# Fitting a nanobody to a VapC family toxin

How does a binder cover an oily patch that has charged and polar groups all around it? This site, on a bacterial VapC family toxin from a type II toxin-antitoxin system, mixes leucines and aromatic rings with arginine, glutamate and glutamine. Burying nonpolar surface usually helps binding, but polar groups stripped of water need new partners.

The target sequence is: MKPSKSVSSVLDASAILAYLGRESGFERVQAALRAGAAVSTVNLSEAMGKVVEAGFDPVQIASRLTALGLIPHDFTQADALTVAQLRLQTRSLGLALGDRACMALGRRLGLPVLTADRIWQRGSFGVRVVLIR

The starting binder, a 121-residue nanobody, is: QVQLQESGGGLVQAGGSLRLSCAASGRTSLILILGWFRQAPGTEREFVAAINLLLNKRYYADSVKGRFTISIDKAKNTVYLQMNSLKPEDTAVYYCAAPDMFAEGPEFQYWGQGTQVTVSS

Modelled complex:
Amino acid sequence: MKPSKSVSSVLDASAILAYLGRESGFERVQAALRAGAAVSTVNLSEAMGKVVEAGFDPVQIASRLTALGLIPHDFTQADALTVAQLRLQTRSLGLALGDRACMALGRRLGLPVLTADRIWQRGSFGVRVVLIR
Amino acid sequence: QVQLQESGGGLVQAGGSLRLSCAASGRTSLILILGWFRQAPGTEREFVAAINLLLNKRYYADSVKGRFTISIDKAKNTVYLQMNSLKPEDTAVYYCAAPDMFAEGPEFQYWGQGTQVTVSS
């Protein structure tokens, strides 16, 4: 097994939730986790917020995701500036701060971002976007 | 470990209704999805309906859309399948099932023992 720092993709909250919910395309997220998948702590917070709202323990679920190969990355000052720069490119599409945080991490790591949200295909954000379904 | 127990099956005339229950117990904190499957004699088990508890989404097989409704009572850890406008072809053993988060693939790993539904013409 390769060192724990090896990552091949970045997941947004929708991809994580699709995995947890066994929605269409979750197998691609499972494969991404097995290969090492990064997530911004902003998007981890979004996904775990849904877990909390549904009445489940976010600490337990996050721990299990980490065991499957999810690797959280802190949201940095550089990420914050990239998120700000993306505002003009994304505002007409209604993409939120969390979506831009995922894109910022993808740019910083030089990795594709995986999402279930088709709206991401309607623009160019300086990062490769891969739909899980 | 998770235990699933179905109830509410029985004999009903065509056009009638039944409500099935699936009570979940044990380590339910990681059960984010519950589904219903059915199997008639001489056929393969088929998907009927599922509820994604995390996203509050419901899924139905085409053969039951508009007639069956899945719901949950979280306080009782119980999922229901309300079956209306029943037809003889709905006759089957109905199973409740849930996946294991750590298992590979789309399979459901936890299964109840089943409850018989018989729809007479």

Numbering runs sequentially along each chain, not by an antibody scheme. All structures and binding effects here are predictions and may be mistaken. Each mutant is made from the running best, initially the starting design, and compared with it.

## Leu55 to Arg

What happens when Leu55 in CDR2 becomes Arg? The mutant scores level with the running best and is set aside. Leucine rests against target Leu17 and Glu23. Arginine gives up Leu17 and forms a salt bridge with Glu23, while binder Lys57 loses its own bridge to that residue. One ion pair seems simply to replace another.

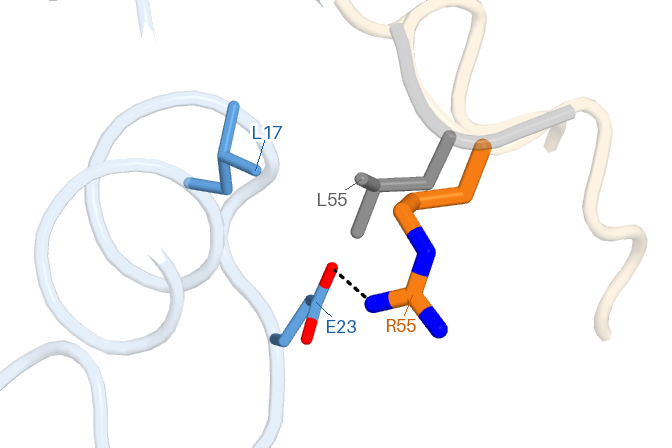
Leu55 to Arg near target Leu17 and Glu23, with the old side chain gray, the new one orange and target residues blue. These views use one predicted model apiece and draw its polar contacts as dashes; the discussion ignores those that don't recur across predictions.

## Leu30 to Thr

How does Thr fare in place of Leu30 in CDR1? The calculation has no preference, so Leu stays. Leucine lies along target Gln60 and Arg64, whereas the shorter threonine only grazes Arg64. Binder Met101 and Phe102 pick up nonpolar contacts, which may compensate.

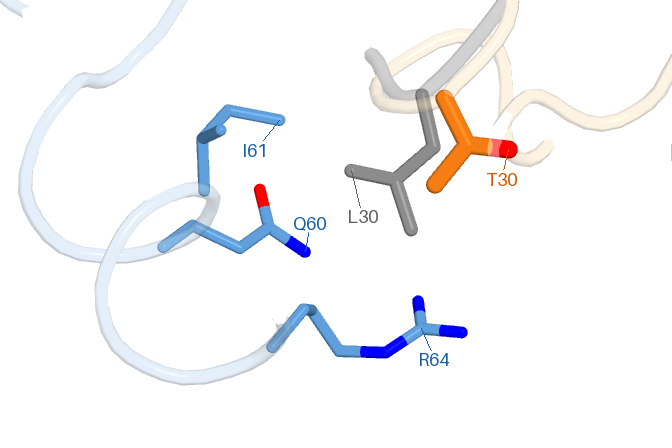
Leu30 to Thr, with target Gln60, Ile61 and Arg64.

## Leu54 to Phe

What does changing Leu54 to Phe do in CDR2? It brings no predicted change and is dropped. The ring keeps leucine's contacts with target Leu17, Leu20 and Val51 and adds Lys50 and Ala54. Binder Ile33 and Pro99 lose contacts while other residues gain them, so the extra bulk appears to rearrange the fit without improving it.

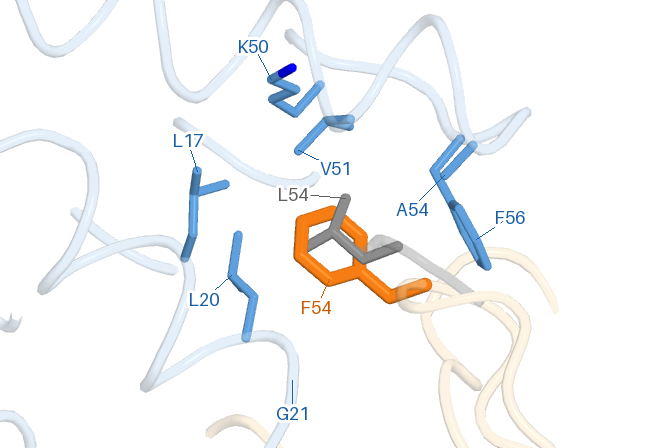
Leu54 to Phe among target Leu17, Leu20, Lys50, Val51 and Ala54.

## Ala103 to Leu

And Ala103 to Leu, in CDR3? The two designs score alike, and Ala remains. Alanine's backbone hydrogen-bonds to target Gln30, while leucine makes no lasting contact with the target. New contacts from binder Met101 and Phe102 may offset the missing bond.

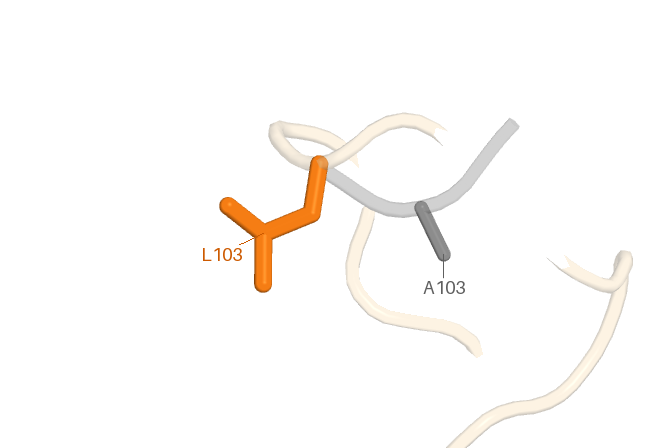
Ala103 to Leu, with no target residue close enough to draw.

## Gly105 to Lys

What follows when Gly105 in CDR3 becomes Lys? The prediction is essentially unchanged, and Lys is not kept. Glycine's backbone hydrogen-bonds to target Arg22 and Gln30. Lysine loses both bonds and only brushes Arg22, a like charge. Binder Met101 and Phe102 again gain contacts, suggesting that this loop can settle in several comparable ways.

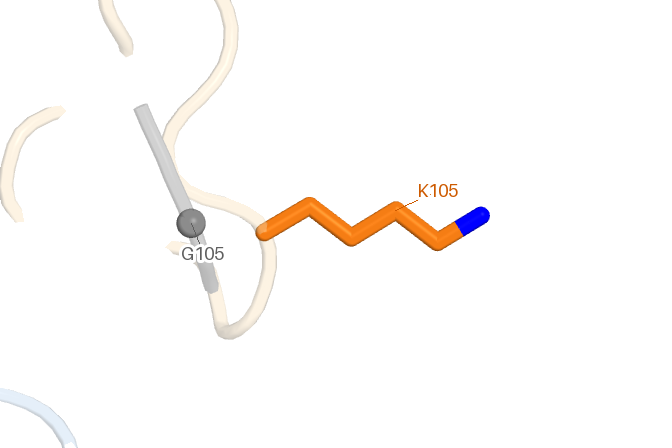
Gly105 to Lys, with the old binder laid onto the new pose and no target residue close enough to draw.

## Asn52 to Ser

How does the calculation treat Asn52 to Ser in CDR2? It favors the mutant, which becomes the running best. Asparagine sits against target Gly21 and hydrogen-bonds to its backbone, while serine hardly reaches it. Binder Leu55 now meets Gly21, Met101 meets target Arg22, and Phe102 meets target Leu20. The smaller residue may let its neighbors settle closer, although these contacts also appear in mutants with no predicted gain.

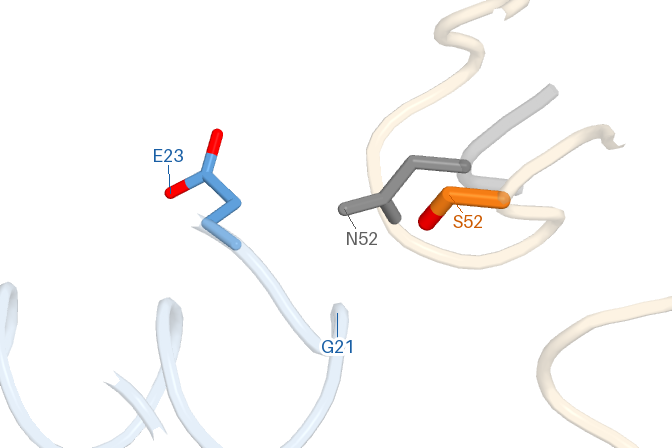
Asn52 to Ser beside target Gly21 and Glu23.

## Leu53 to Val

What if Leu53 in CDR2 is shortened to Val? The result is a predicted tie, so Leu is retained. Both side chains lean on target Phe56, and the smaller hydrocarbon seems enough for that ring. Binder Glu107 loses a backbone hydrogen bond to target Arg22 at no apparent cost.

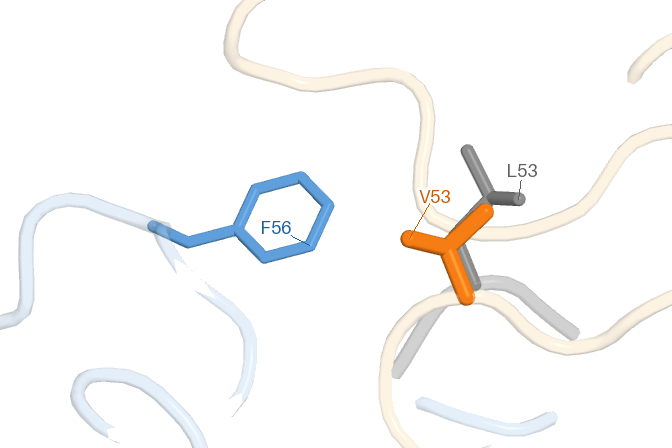
Leu53 to Val next to target Phe56.

## Ile31 to Asp and Leu53 to Thr

How do Ile31 to Asp in CDR1 and Leu53 to Thr in CDR2 fare together? The mutant scores far below the running best and is discarded. Ile31 skims target Phe56 and Leu53 rests on it, but after the mutations the binder cannot be placed reliably. A charge and a hydroxyl plausibly make poor neighbors for that ring, though neither can be blamed individually.

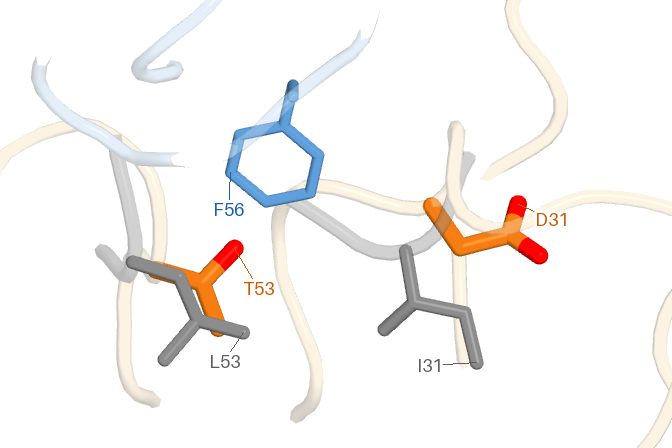
Leu53 to Thr and Ile31 to Asp, with target Phe56.

## Tyr59 to Trp and Phe102 to Lys

What comes of pairing Tyr59 to Trp in CDR2 with Phe102 to Lys in CDR3? The predicted loss is large, and neither is kept. In the running best, Tyr59 only grazes target Glu23, while Phe102 nestles among target Leu20, Ile61, Arg64 and Leu68. The mutant yields no dependable model of the complex. A positive charge in an oily hollow beside arginine is a likely cause, but the tryptophan may contribute.

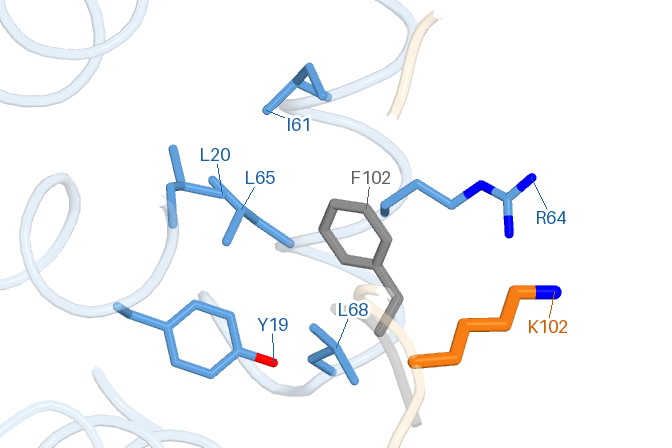
Phe102 to Lys, with target Leu20, Ile61, Arg64 and Leu68.

## Leu32 to Val

What is the effect of Leu32 to Val in CDR1? The mutant scores about even and is not carried forward. Leucine spans target Leu20 and Phe56, but valine reaches only Phe56, and binder Ser29 and Leu30 let go of target Gln60. Fresh contacts from binder Leu54, Met101 and Phe102 may make up the difference.

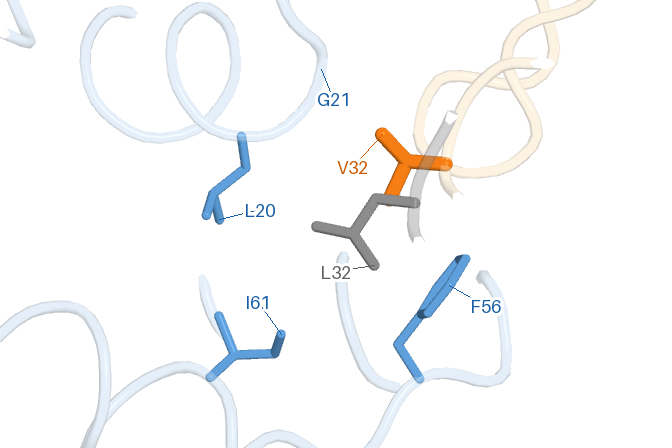
Leu32 to Val, with target Leu20 and Phe56.

## Phe102 to Tyr

What does one added hydroxyl do, as Phe102 in CDR3 becomes Tyr? It is disfavored by the calculation, so Phe stays. Of phenylalanine's partners on the target, Leu20, Ile61, Arg64 and Leu68, tyrosine keeps only Arg64. Burying a hydroxyl among hydrocarbons is costly, which probably shifts the ring away from them. New contacts elsewhere in the loop do not recover the loss.

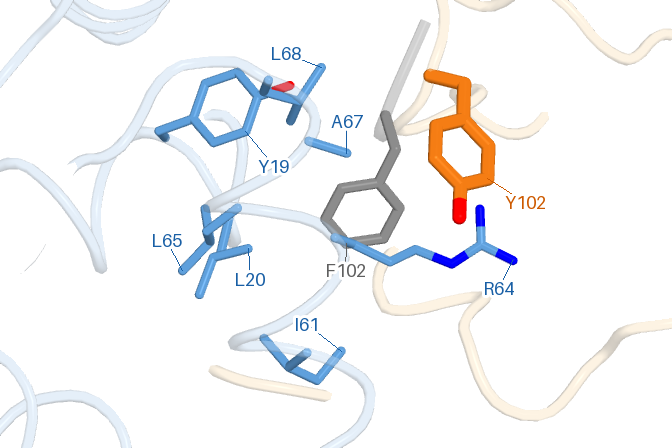
Phe102 to Tyr near target Leu20, Ile61, Arg64 and Leu68.

## Gly105 to Thr

How does Gly105 to Thr in CDR3 turn out? It gives a large predicted gain and becomes the running best. Glycine has no stable target contact in the Ser52 design, and threonine has none either. Elsewhere, binder Met101 gains target Tyr19 and Phe26, and binder Tyr59 hydrogen-bonds to target Glu23. Branched threonine may restrict the loop to a useful shape. Direct contacts do not explain the result, and the earlier lysine suggests that merely replacing glycine is not enough.

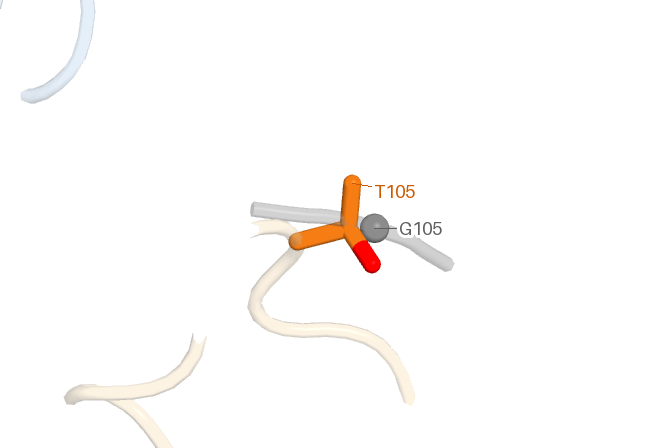
Gly105 to Thr, with no target residue near enough to show.

## Leu32 to Val with Thr105 in place

How does Leu32 to Val in CDR1 fare in this background? The mutant scores far below the running best and is rejected. Valine again holds target Phe56 and loses Leu20. Binder Leu30 also leaves target Gln60, Ile33 leaves target Gly21, and Tyr59 loses its bond to target Glu23. The local change matches the earlier tie, so it cannot explain the difference alone. Perhaps the Thr105 design depends more on leucine's reach.

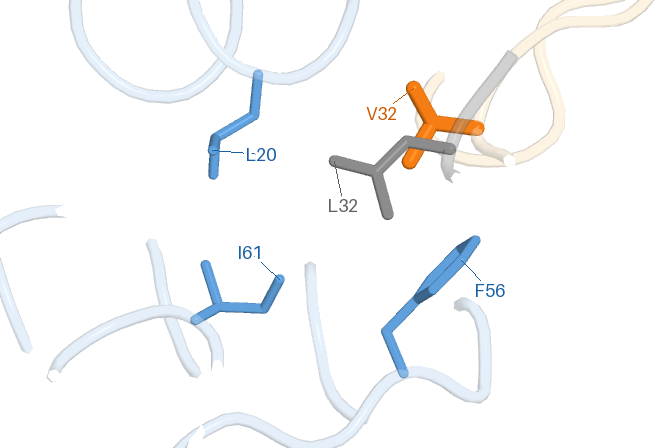
Leu32 to Val, with target Leu20, Phe56 and Ile61.

## Pro106 to Ala

What happens if Pro106 in CDR3 gives way to Ala? The calculation is indifferent, and Pro remains. Alanine loses proline's contact with target Gln30 but preserves the backbone hydrogen bond to target Arg22. The main chain seems to matter more here than the ring.

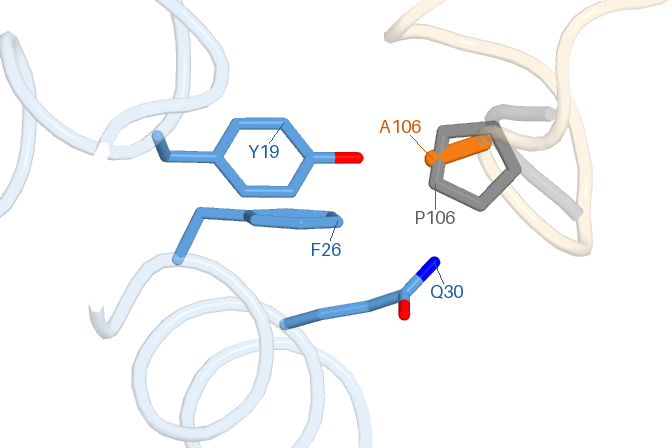
Pro106 to Ala, with target Tyr19, Phe26 and Gln30.

## Ser52 to Asn and Glu104 to Ser

What results from Ser52 to Asn in CDR2 together with Glu104 to Ser in CDR3? The pair is strongly disfavored by the calculation and is dropped. Asparagine regains its hydrogen bond to target Gly21, while binder Leu55 loses touch with that residue. Glu104 makes backbone hydrogen bonds to target Gln30 and Arg34, and serine keeps only the latter. Removing a negative charge near Arg34 may hurt, but the two mutations' shares cannot be separated.

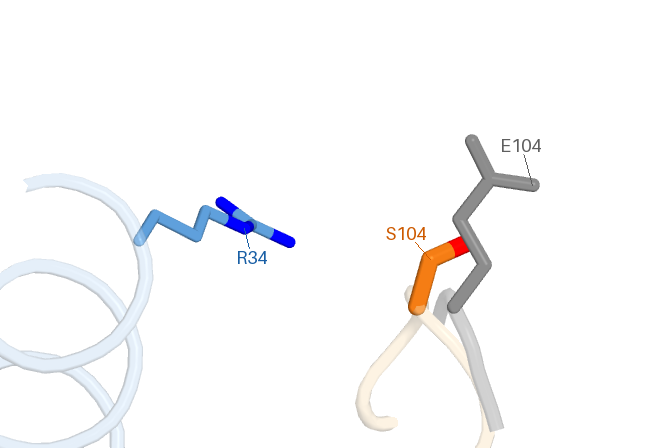
Glu104 to Ser beside target Arg34.

## Ile31 to Leu and Tyr59 to Asn

How about Ile31 to Leu in CDR1 with Tyr59 to Asn in CDR2? This mutant scores above the running best and takes its place. Leucine, like isoleucine, only skims target Phe56. Asparagine gives up tyrosine's hydrogen bond to target Glu23 and finds no steady partner. The contacts do not account for the predicted gain, and neither mutation can be credited alone.

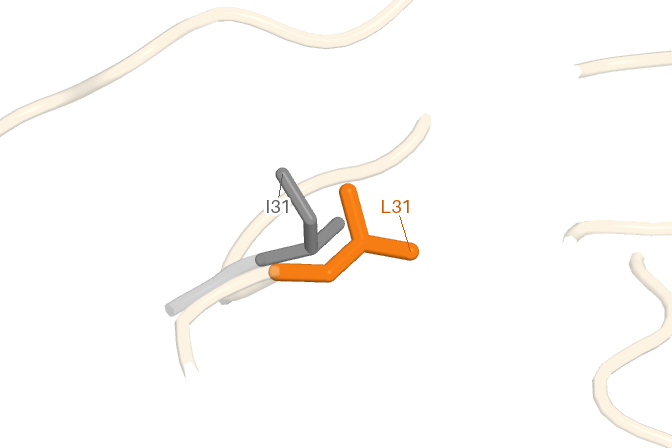
Ile31 to Leu, with no target residue within drawing range.

## Ser52 to Asn and Pro99 to Leu

What do Ser52 to Asn in CDR2 and Pro99 to Leu in CDR3 do in combination? There is no predicted gain or loss, and neither is adopted. Asparagine restores the hydrogen bond to target Gly21, while leucine makes only slight contact with target Arg22, where proline sat snugly. Binder Leu32 moves from target Leu20 and Phe56 to Gly21 and Arg22. The effects may cancel, or serine's advantage may depend on its surroundings.

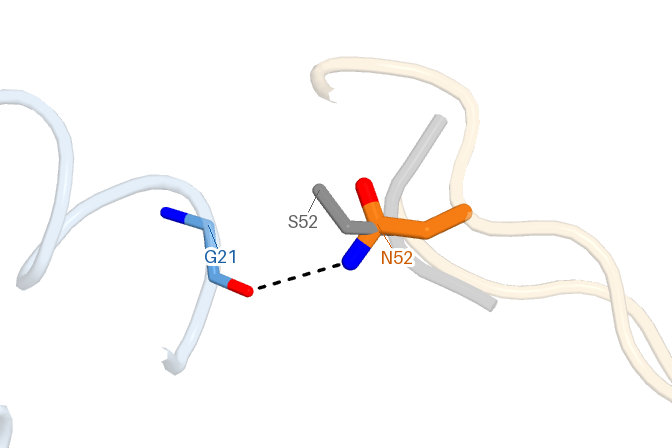
Ser52 to Asn beside target Gly21.

## What this target wants from a binder

The best design overall carries Ile31 to Leu, Asn52 to Ser, Tyr59 to Asn and Gly105 to Thr. It scores far above the start and has a confidently modelled interface.

Its sequence is: QVQLQESGGGLVQAGGSLRLSCAASGRTSLLLILGWFRQAPGTEREFVAAISLLLNKRNYADSVKGRFTISIDKAKNTVYLQMNSLKPEDTAVYYCAAPDMFAETPEFQYWGQGTQVTVSS

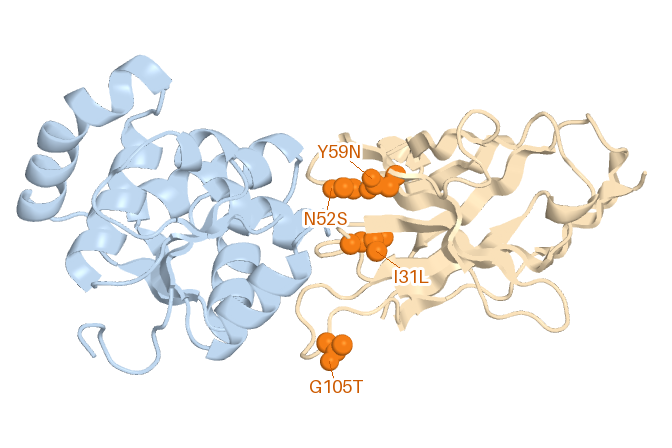
The whole final complex, with the target pale blue, the binder pale orange and side chains that differ from the start as orange spheres.

The predictions favor a hydrophobic center. Binder Phe102 sits against target Leu20, Ile61, Arg64 and Leu65, and Met101 against target Tyr19, Arg22 and Phe26. Binder Leu32, Leu53 and Leu54 surround target Phe56. In the backgrounds tried, position 53 accepts Val and position 54 accepts Phe, but position 32 needs leucine's length once Thr105 is present.

At the rim, the model pairs opposite charges, binder Lys57 with target Glu23 and binder Glu104 with target Arg34. Backbone hydrogen bonds from binder Met101, Glu104 and Pro106 help hold CDR3. The calculation also favors Thr105 and, at least in the starting background, a small Ser52. Neither makes much contact, so both may work by positioning other residues.

The predictions argue against a hydroxyl on the ring at binder position 102. With less certainty, since these mutations come in pairs, they also argue against a charge at 102, polar residues at 31 and 53, and removing Glu104. Extra contacts or hydrogen bonds are no guarantee of a predicted gain, and a mutation tolerated in one design needs checking again in the next.